Designing a nanobody against a LysR family transcriptional regulator

The target was a LysR family transcriptional regulator from Gammaproteobacteria.

Target sequence, possibly a single domain of the protein: MDKLQDMRMFVAIVDNLSLVGAANQLGLSAATVTTRLKAIEQRYGVKLLQRTTRHISLTDSGAEYYRQCQQILEQVAELENVLTHQSDDVRGTIKISAPKDVAKQILLPLLSEFCTLYPNVTPQLNFHDHLFNVTERVWI

Starting nanobody, numbered sequentially along the chain: QVQLQESGGGLVQAGGSLRLSCAASGSILGILDMGWYRQAPGKQREFVAISSRKNNIYAGSVKGRFTISRDNAKNTVYLQMNSLEPEDTAVYYCNVGTSKGGYWGQGTQVTVSA

Backbone model:
């Protein structure tokens, strides 16, 4: 659960190009945003942003995390939309592509609970580590 | 399914400019972002720029020299590369992100001679 909020926070930082802007958008202090960003970077052992006094830019890992967060958050929103717009007879296939660590910790428990509630939903999952050997890939 | 067509690469002298284009076709309604990556020989692919719905975001190494832009009517992303240096020599790849996955172009070679 905390990891989805971390993803929302990181997307807000990038979308605002500002830690303060993200803090304001999310109703958090700037200190909280800074602390949580450092925690994410420590968890994965990477830097996600490069900051100067006046500028934020993305590292390679930050760009990948941003893109995956957007994809995951959009799919979570679609899943929640199914719940709010459907009767008890929810059916269909849900397609999810995400990095293995994020998917394992967040998406699988959520999907397991969802599929217990809605047994006619079929998940199709594609989990990956990251984008390597770009010249050997046709699509992800 | 999204198909990507890159163009605009080539050979240019240091200090010169190039403009890359990438047109997306197929199932384009779910596009969240479009961007550019590059890979020099013997190196890992690196991020260059992303045009999201809200902002244009750059790698530190190209900020101020490169400008990403997007024509949503044509589903085309551009990369204007100014003040090119030999270090910018790479295969440049277009990337498109959707809620269902990312898609990559085949790449276009950019070569900057001293």
């Amino acid at each position: 659960m905390d990891k989805l909020q971390d993803m929302r926070m990181f997307v807000a930082i990038v979308d605002n190009l500002s830690l303060v802007g993200a803090a304001n958008q999310l109703g958090l202090s700037a200190a909280t945003v800074t602390t949580r960003l450092k925690a994410i970077e420590q968890r994965y052992g990477v830097k996600l942003l490069q900051r100067t006094t006046r500028h934020i830019s993305l590292t390679d890992s930050g760009a990948e995390y941003y893109r995956q967060c957007q994809q995951i958050l959009e799919q979570v929103a679609e899943l929640e939309n199914v719940l709010t717009h459907q009767s008890d007879d929810v059916r269909g296939t849900i397609k999810i592509s995400a990095p293995k660590d994020v998917a394992k910790q967040i998406l699988l428990p959520l999907l397991s609970e969802f599929c217990t509630l809605y047994p006619n939903v079929t998940p199709q999952l594609n989990f990956h580590d990251h984008l390597f050997n770009v010249t050997e890939r046709v699509w992800i | 399914q999204v198909q990507l067509q890159e163009s605009g690469g080539g050979l240019v002298q240091a200090g010169g400019s190039l403009r890359l284009s990438c047109a997306a076709s197929g199932s384009i309604l779910g596009i969240l972002d479009m961007g550019w990556y590059r890979q020099a020989p013997g190196k890992q692919r690196e991020f260059v720029a992303i045009s999201s719905r809200k902002n244009n975001i750059y790698a530190g190494s190209v900020k101020g020299r490169f400008t990403i832009s997007r024509d949503n009517a044509k589903n085309t992303v551009y990369l204007q590369m100014n003040s090119l240096e030999p270090e910018d020599t790479a295969v440049y790849y277009c990337n498109v992100g959707t809620s269902k996955g990312g898609y990559w172009g085949q790449g276009t070679q950019v070569t900057v001679s001293a």

All structures and effects described here are predictions from a structural model, plausible but untested by experiment.

The first variant, Ser52Tyr, ranked far lower than the starting nanobody, which remained the baseline. Ser52, in CDR2, had rested against Tyr66 on a target helix. With tyrosine in its place, the nanobody could not be positioned reliably, perhaps because the site had no room for another aromatic ring.

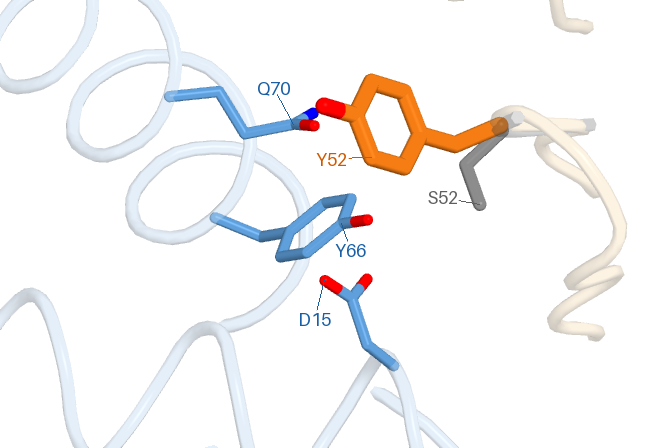
Ser52Tyr is laid onto the baseline pose, with the old side chain gray, the new one orange, and target Asp15, Tyr66 and Gln70 blue. Only one of the repeated predictions is pictured each time, with dashes for its possible hydrogen bonds; only those that persist from model to model count as bonds in the text.

With Arg53Thr, also in CDR2, computed binding went down. Arg53 had no consistent partner on the target, yet its replacement left the binding position uncertain. The contacts did not explain the loss.

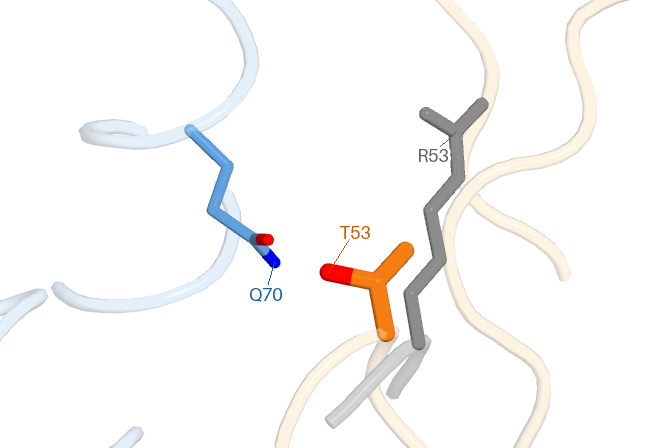
Arg53Thr is laid onto the baseline pose, with target Gln70.

Asn55Glu ranked lower than the baseline. In CDR2, Asn55 had hydrogen-bonded to the backbone of target Asp15 and lain against target Leu17. The variant adopted a different pose, in which Glu55 only grazed target Gln5. Glutamate lacks asparagine's hydrogen-bond donor, and its charge probably suited the neighborhood of an aspartate poorly.

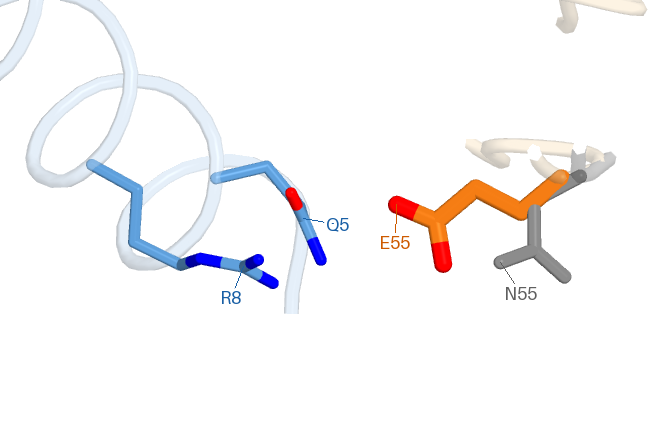
Asn55Glu is shown with target Gln5 and Arg8, the old binder laid onto the new pose.

Computed binding fell sharply for Ser52Thr/Gly101Ser. Ser52 had contacted target Tyr66, while Gly101 in CDR3 had brushed target Gln71. The variant had no dependable pose, and this pair alone could not show which replacement was responsible.

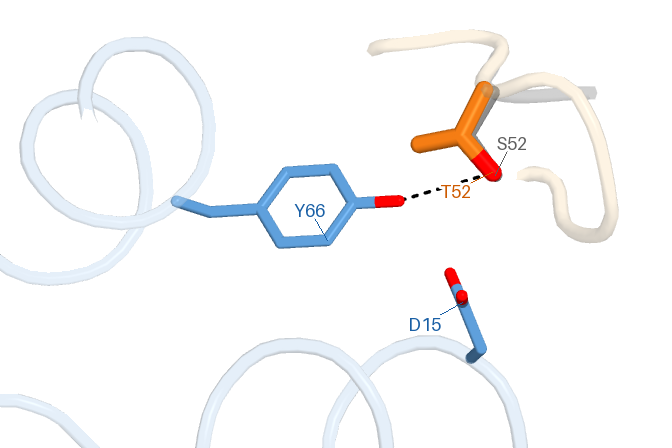
Ser52Thr is shown with target Asp15 and Tyr66.

Ala59Trp, in CDR2, ranked far lower. The alanine had made only glancing contact with target Ser57 and Leu58. No clear binding position emerged with tryptophan, suggesting that the ring was too bulky to sit beside this target loop.

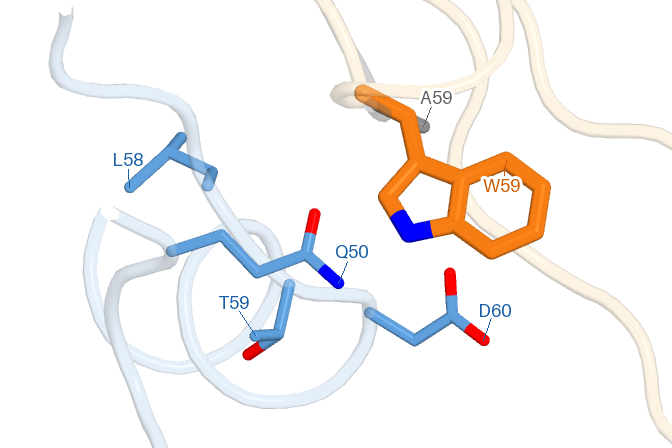
Ala59Trp appears with target Gln50, Leu58, Thr59 and Asp60.

Ser52Thr on its own sent computed binding steeply down. The pose that had held Ser52 against target Tyr66 gave way to an uncertain one, so this replacement was enough to account for the earlier pair's decline. Threonine's extra methyl group was apparently hard to accommodate in this baseline.

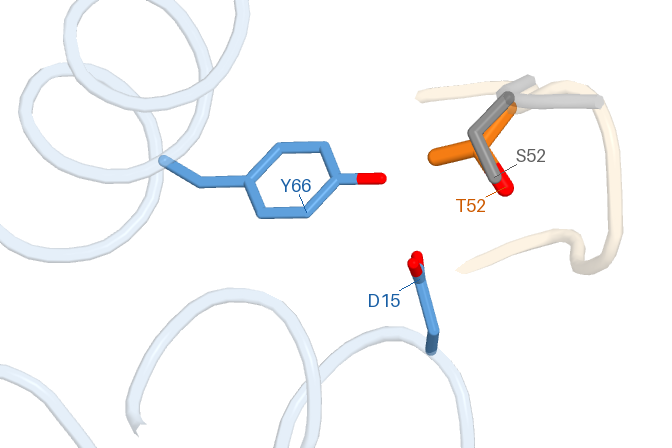
Ser52Thr appears beside target Asp15 and Tyr66.

The Ser52Gly/Ser99Tyr variant ranked lower. Ser52 had met target Tyr66, and Ser99 in CDR3 had lain against target Glu74 while its backbone hydrogen-bonded to target Gln75. The variant could not be placed with confidence. Added flexibility at position 52 or added bulk at position 99 could have been the cause.

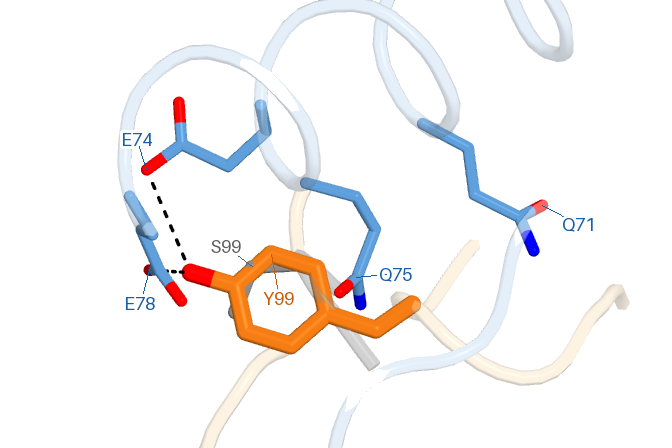
Ser99Tyr is shown with target Gln71, Glu74, Gln75 and Glu78.

Thr98Ser left computed binding essentially unchanged and was not kept. Although the pose shifted, both residues at this CDR3 position only skimmed target Gln71, so the methyl group seemed to contribute little.

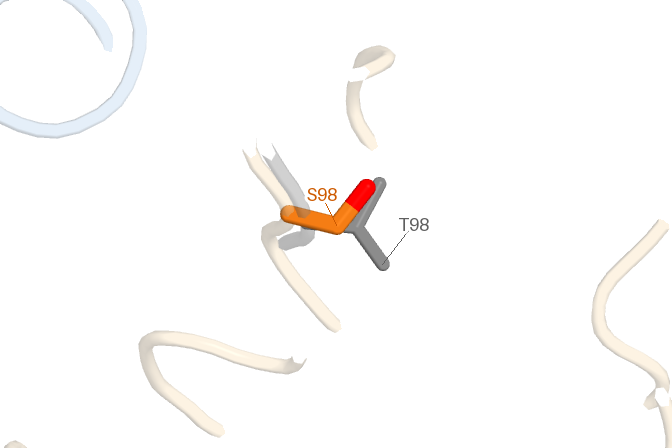
Thr98Ser is shown with no target residue near enough to draw.

Tyr58Pro/Tyr103Arg ranked about level with the baseline, which was still the starting nanobody. Position 58 in CDR2 stayed in faint contact with target Ser57 and Leu58, and position 103 in CDR3 had no steady partner before or after. Binder Leu32 gained a contact with target Glu74, to no evident benefit.

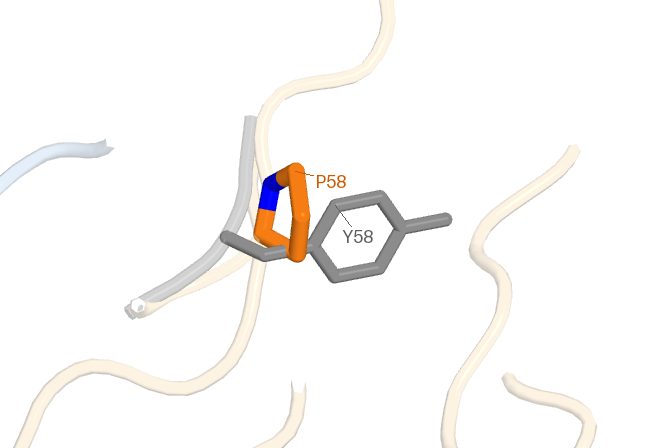
Tyr58Pro appears with no target residue in drawing range.

With Lys100Pro, computed binding went up, and the variant became the baseline. The CDR3 lysine had made no lasting contact, whereas proline settled against target Gln75 and Lys95. Proline may have stiffened the loop, and it removed a positive charge that the target lysine could have repelled. Elsewhere, binder Leu32 gained contact with target Glu74 and binder Asn55 with target Asp15, while binder Ile50 lost contact with target Arg67.

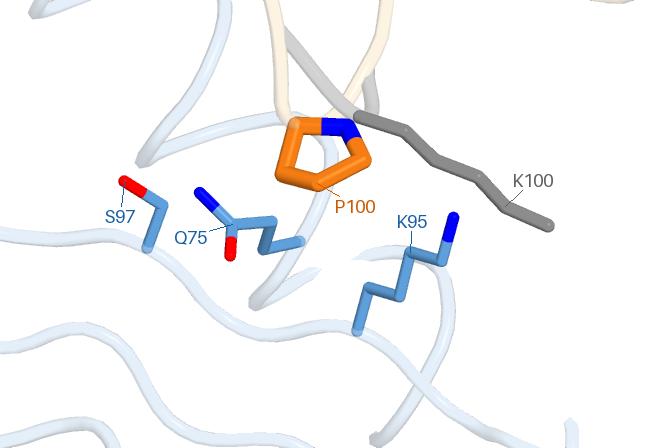
Lys100Pro is shown with target Gln75, Lys95 and Ser97.

Leu32Ser/Pro100Arg ranked far below this new baseline. Leu32 in CDR1 had covered target Gln70, Gln71 and Glu74, but serine scarcely reached Gln70 and Glu74. Arg100 lost the proline's contact with target Lys95 and only grazed target Gln75. The pose shifted, and binder Gly101 lost a backbone hydrogen bond to target Gln71, although binder Lys54 gained a bond to target Gln25. Reduced nonpolar packing and the restored positive charge were both plausible causes.

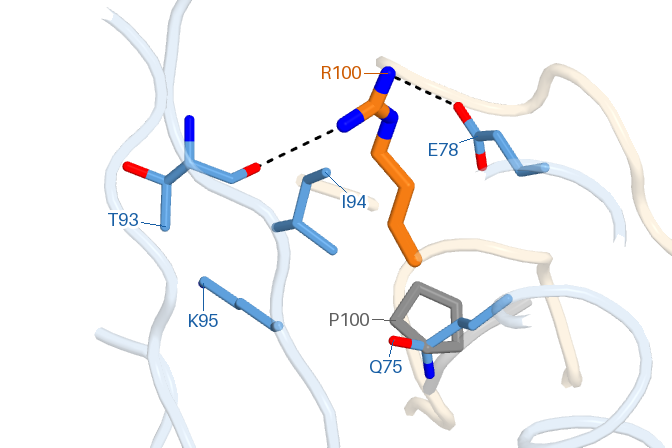
Pro100Arg is shown with target Gln75, Glu78, Thr93, Ile94 and Lys95, the old binder laid onto the new pose.

Asn55Trp/Ala59Asn brought a large drop in computed binding. Asn55 had fitted against target Asp15 and Leu17, bonding to the Asp15 backbone, and Ala59 had lightly touched target Ser57 and Leu58. No reliable pose remained. Both replacements enlarged CDR2 side chains, and either could have crowded the interface.

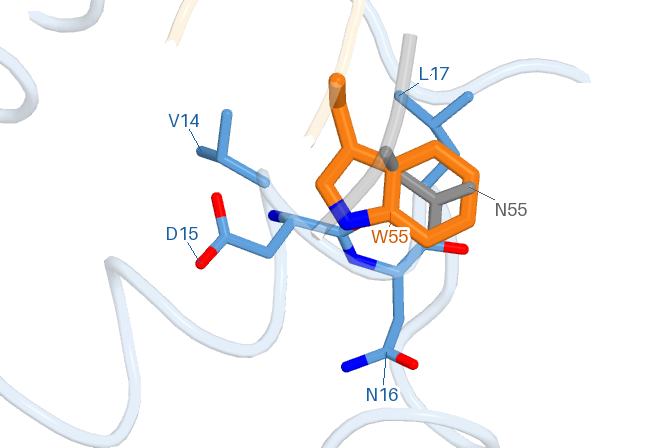
Asn55Trp appears with target Val14, Asp15, Asn16 and Leu17.

Tyr58Arg ranked about the same and was not carried forward. In the baseline, Tyr58 shared a hydrogen bond with target Leu58, backbone to backbone. Arg58 only brushed target Ser57 and Leu58, but the backbone of binder Gly60 gained a bond to target Ser57, which may have compensated.

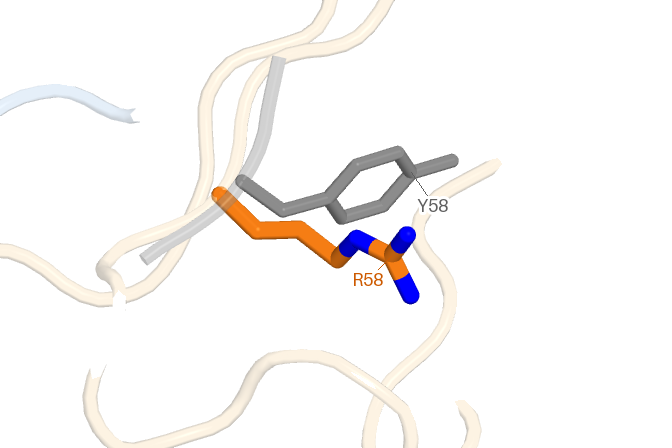
Tyr58Arg is shown with no target residue close enough to include.

Ile57Ala ranked higher and joined Pro100 in the baseline. The CDR2 isoleucine had contacted target Val14, Leu17 and Leu58, whereas alanine reached only Leu58. Binder Ile50, however, regained its contact with target Arg67. The smaller side chain may have let the surrounding surface seat better, outweighing the packing it gave up.

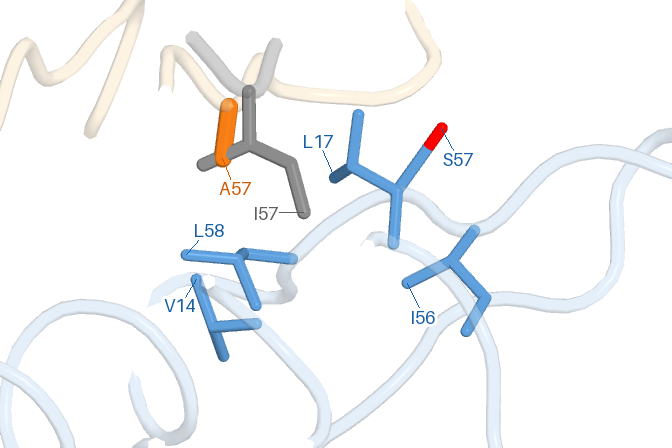
Ile57Ala is shown with target Val14, Leu17, Ile56, Ser57 and Leu58.

Computed binding rose with Asp33Tyr/Gly102Asp, and both replacements entered the baseline. In CDR1, Asp33 had hydrogen-bonded to target Gln70; tyrosine instead lay against target Arg67 and Gln70 and bonded to target Gln71. In CDR3, Gly102 had hardly touched target Gln71, whereas aspartate formed a salt bridge with target Arg67. That arginine also exchanged a hydrogen bond with binder Asn95 for one with binder Tyr37 and gained contact with binder Trp104. The backbone of binder Thr98 bonded to target Gln71. Surrounding an arginine with aromatic rings and an opposite charge offered a likely explanation, although neither replacement was tested alone.

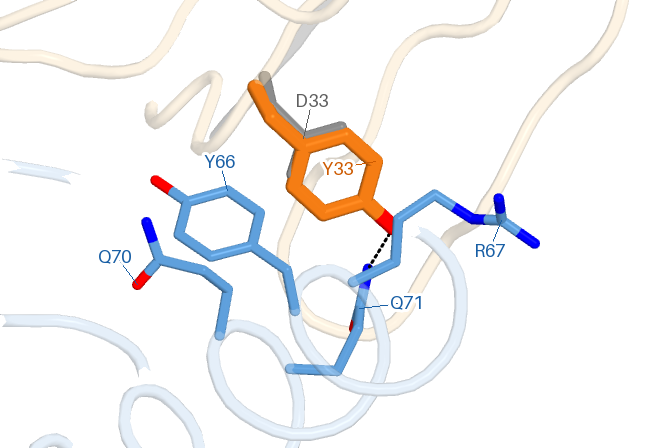
Asp33Tyr appears with target Tyr66, Arg67, Gln70 and Gln71.

On this baseline, Ser52Thr made little difference to computed binding, and serine was retained. Both residues hydrogen-bonded to target Asp15 and rested against target Tyr66. Binder Tyr33 gained contact with target Tyr66, but binder Leu32 lost contact with target Gln71, and binder Glu46 approached the like charge of target Asp60. The revised interface could apparently absorb a replacement that had severely disrupted the starting one.

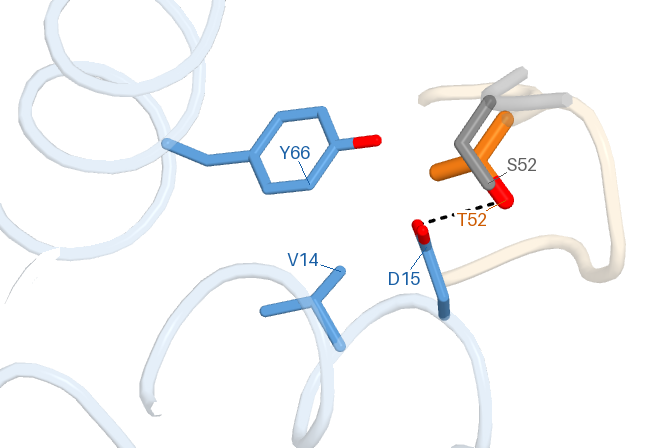
Ser52Thr is shown with target Val14, Asp15 and Tyr66.

The best design overall was Asp33Tyr/Ile57Ala/Lys100Pro/Gly102Asp. It ranked far higher than the starting nanobody, and its interface was predicted with moderate confidence.

Final sequence: QVQLQESGGGLVQAGGSLRLSCAASGSILGILYMGWYRQAPGKQREFVAISSRKNNAYAGSVKGRFTISRDNAKNTVYLQMNSLEPEDTAVYYCNVGTSPGDYWGQGTQVTVSA

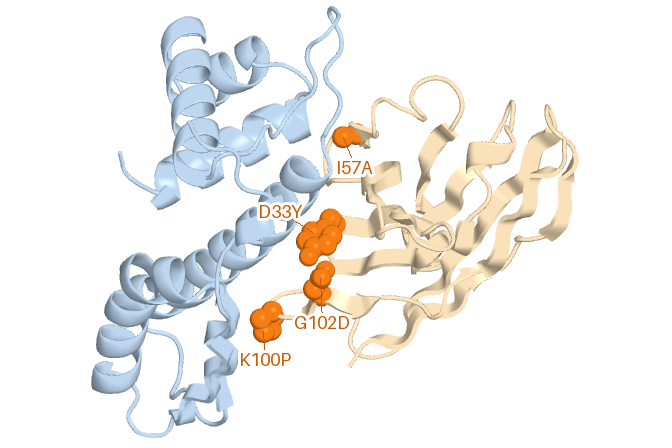
The final complex is shown with the target pale blue, the binder pale orange, and side chains that differ from the start as orange spheres.

Taken together, the predictions favored a binder that covered the target helix bearing Tyr66, Arg67, Gln70, Gln71 and Glu74. On the binder, this meant nonpolar Leu32 and Ile50, with aromatic Tyr33, Tyr37 and Trp104 and acidic Asp102 gathered around the target arginine. Proline was preferred to lysine at binder position 100, beside target Lys95. Along the target loop around Leu58, the favored arrangement combined binder Phe47, a small side chain at position 57 and a backbone hydrogen bond from position 58, whose side chain mattered little. Near target Asp15, the binder's compact polar Ser52 and Asn55 supplied hydrogen bonds.

The predictions argued against large aromatic residues at binder positions 52 and 59, glutamate at 55 and threonine at 53. Paired replacements also cast doubt, less directly, on serine at 32, tryptophan at 55 and arginine at 100. Threonine at 52 was tolerated only after the rest of the interface had improved, so serine remained the safer choice.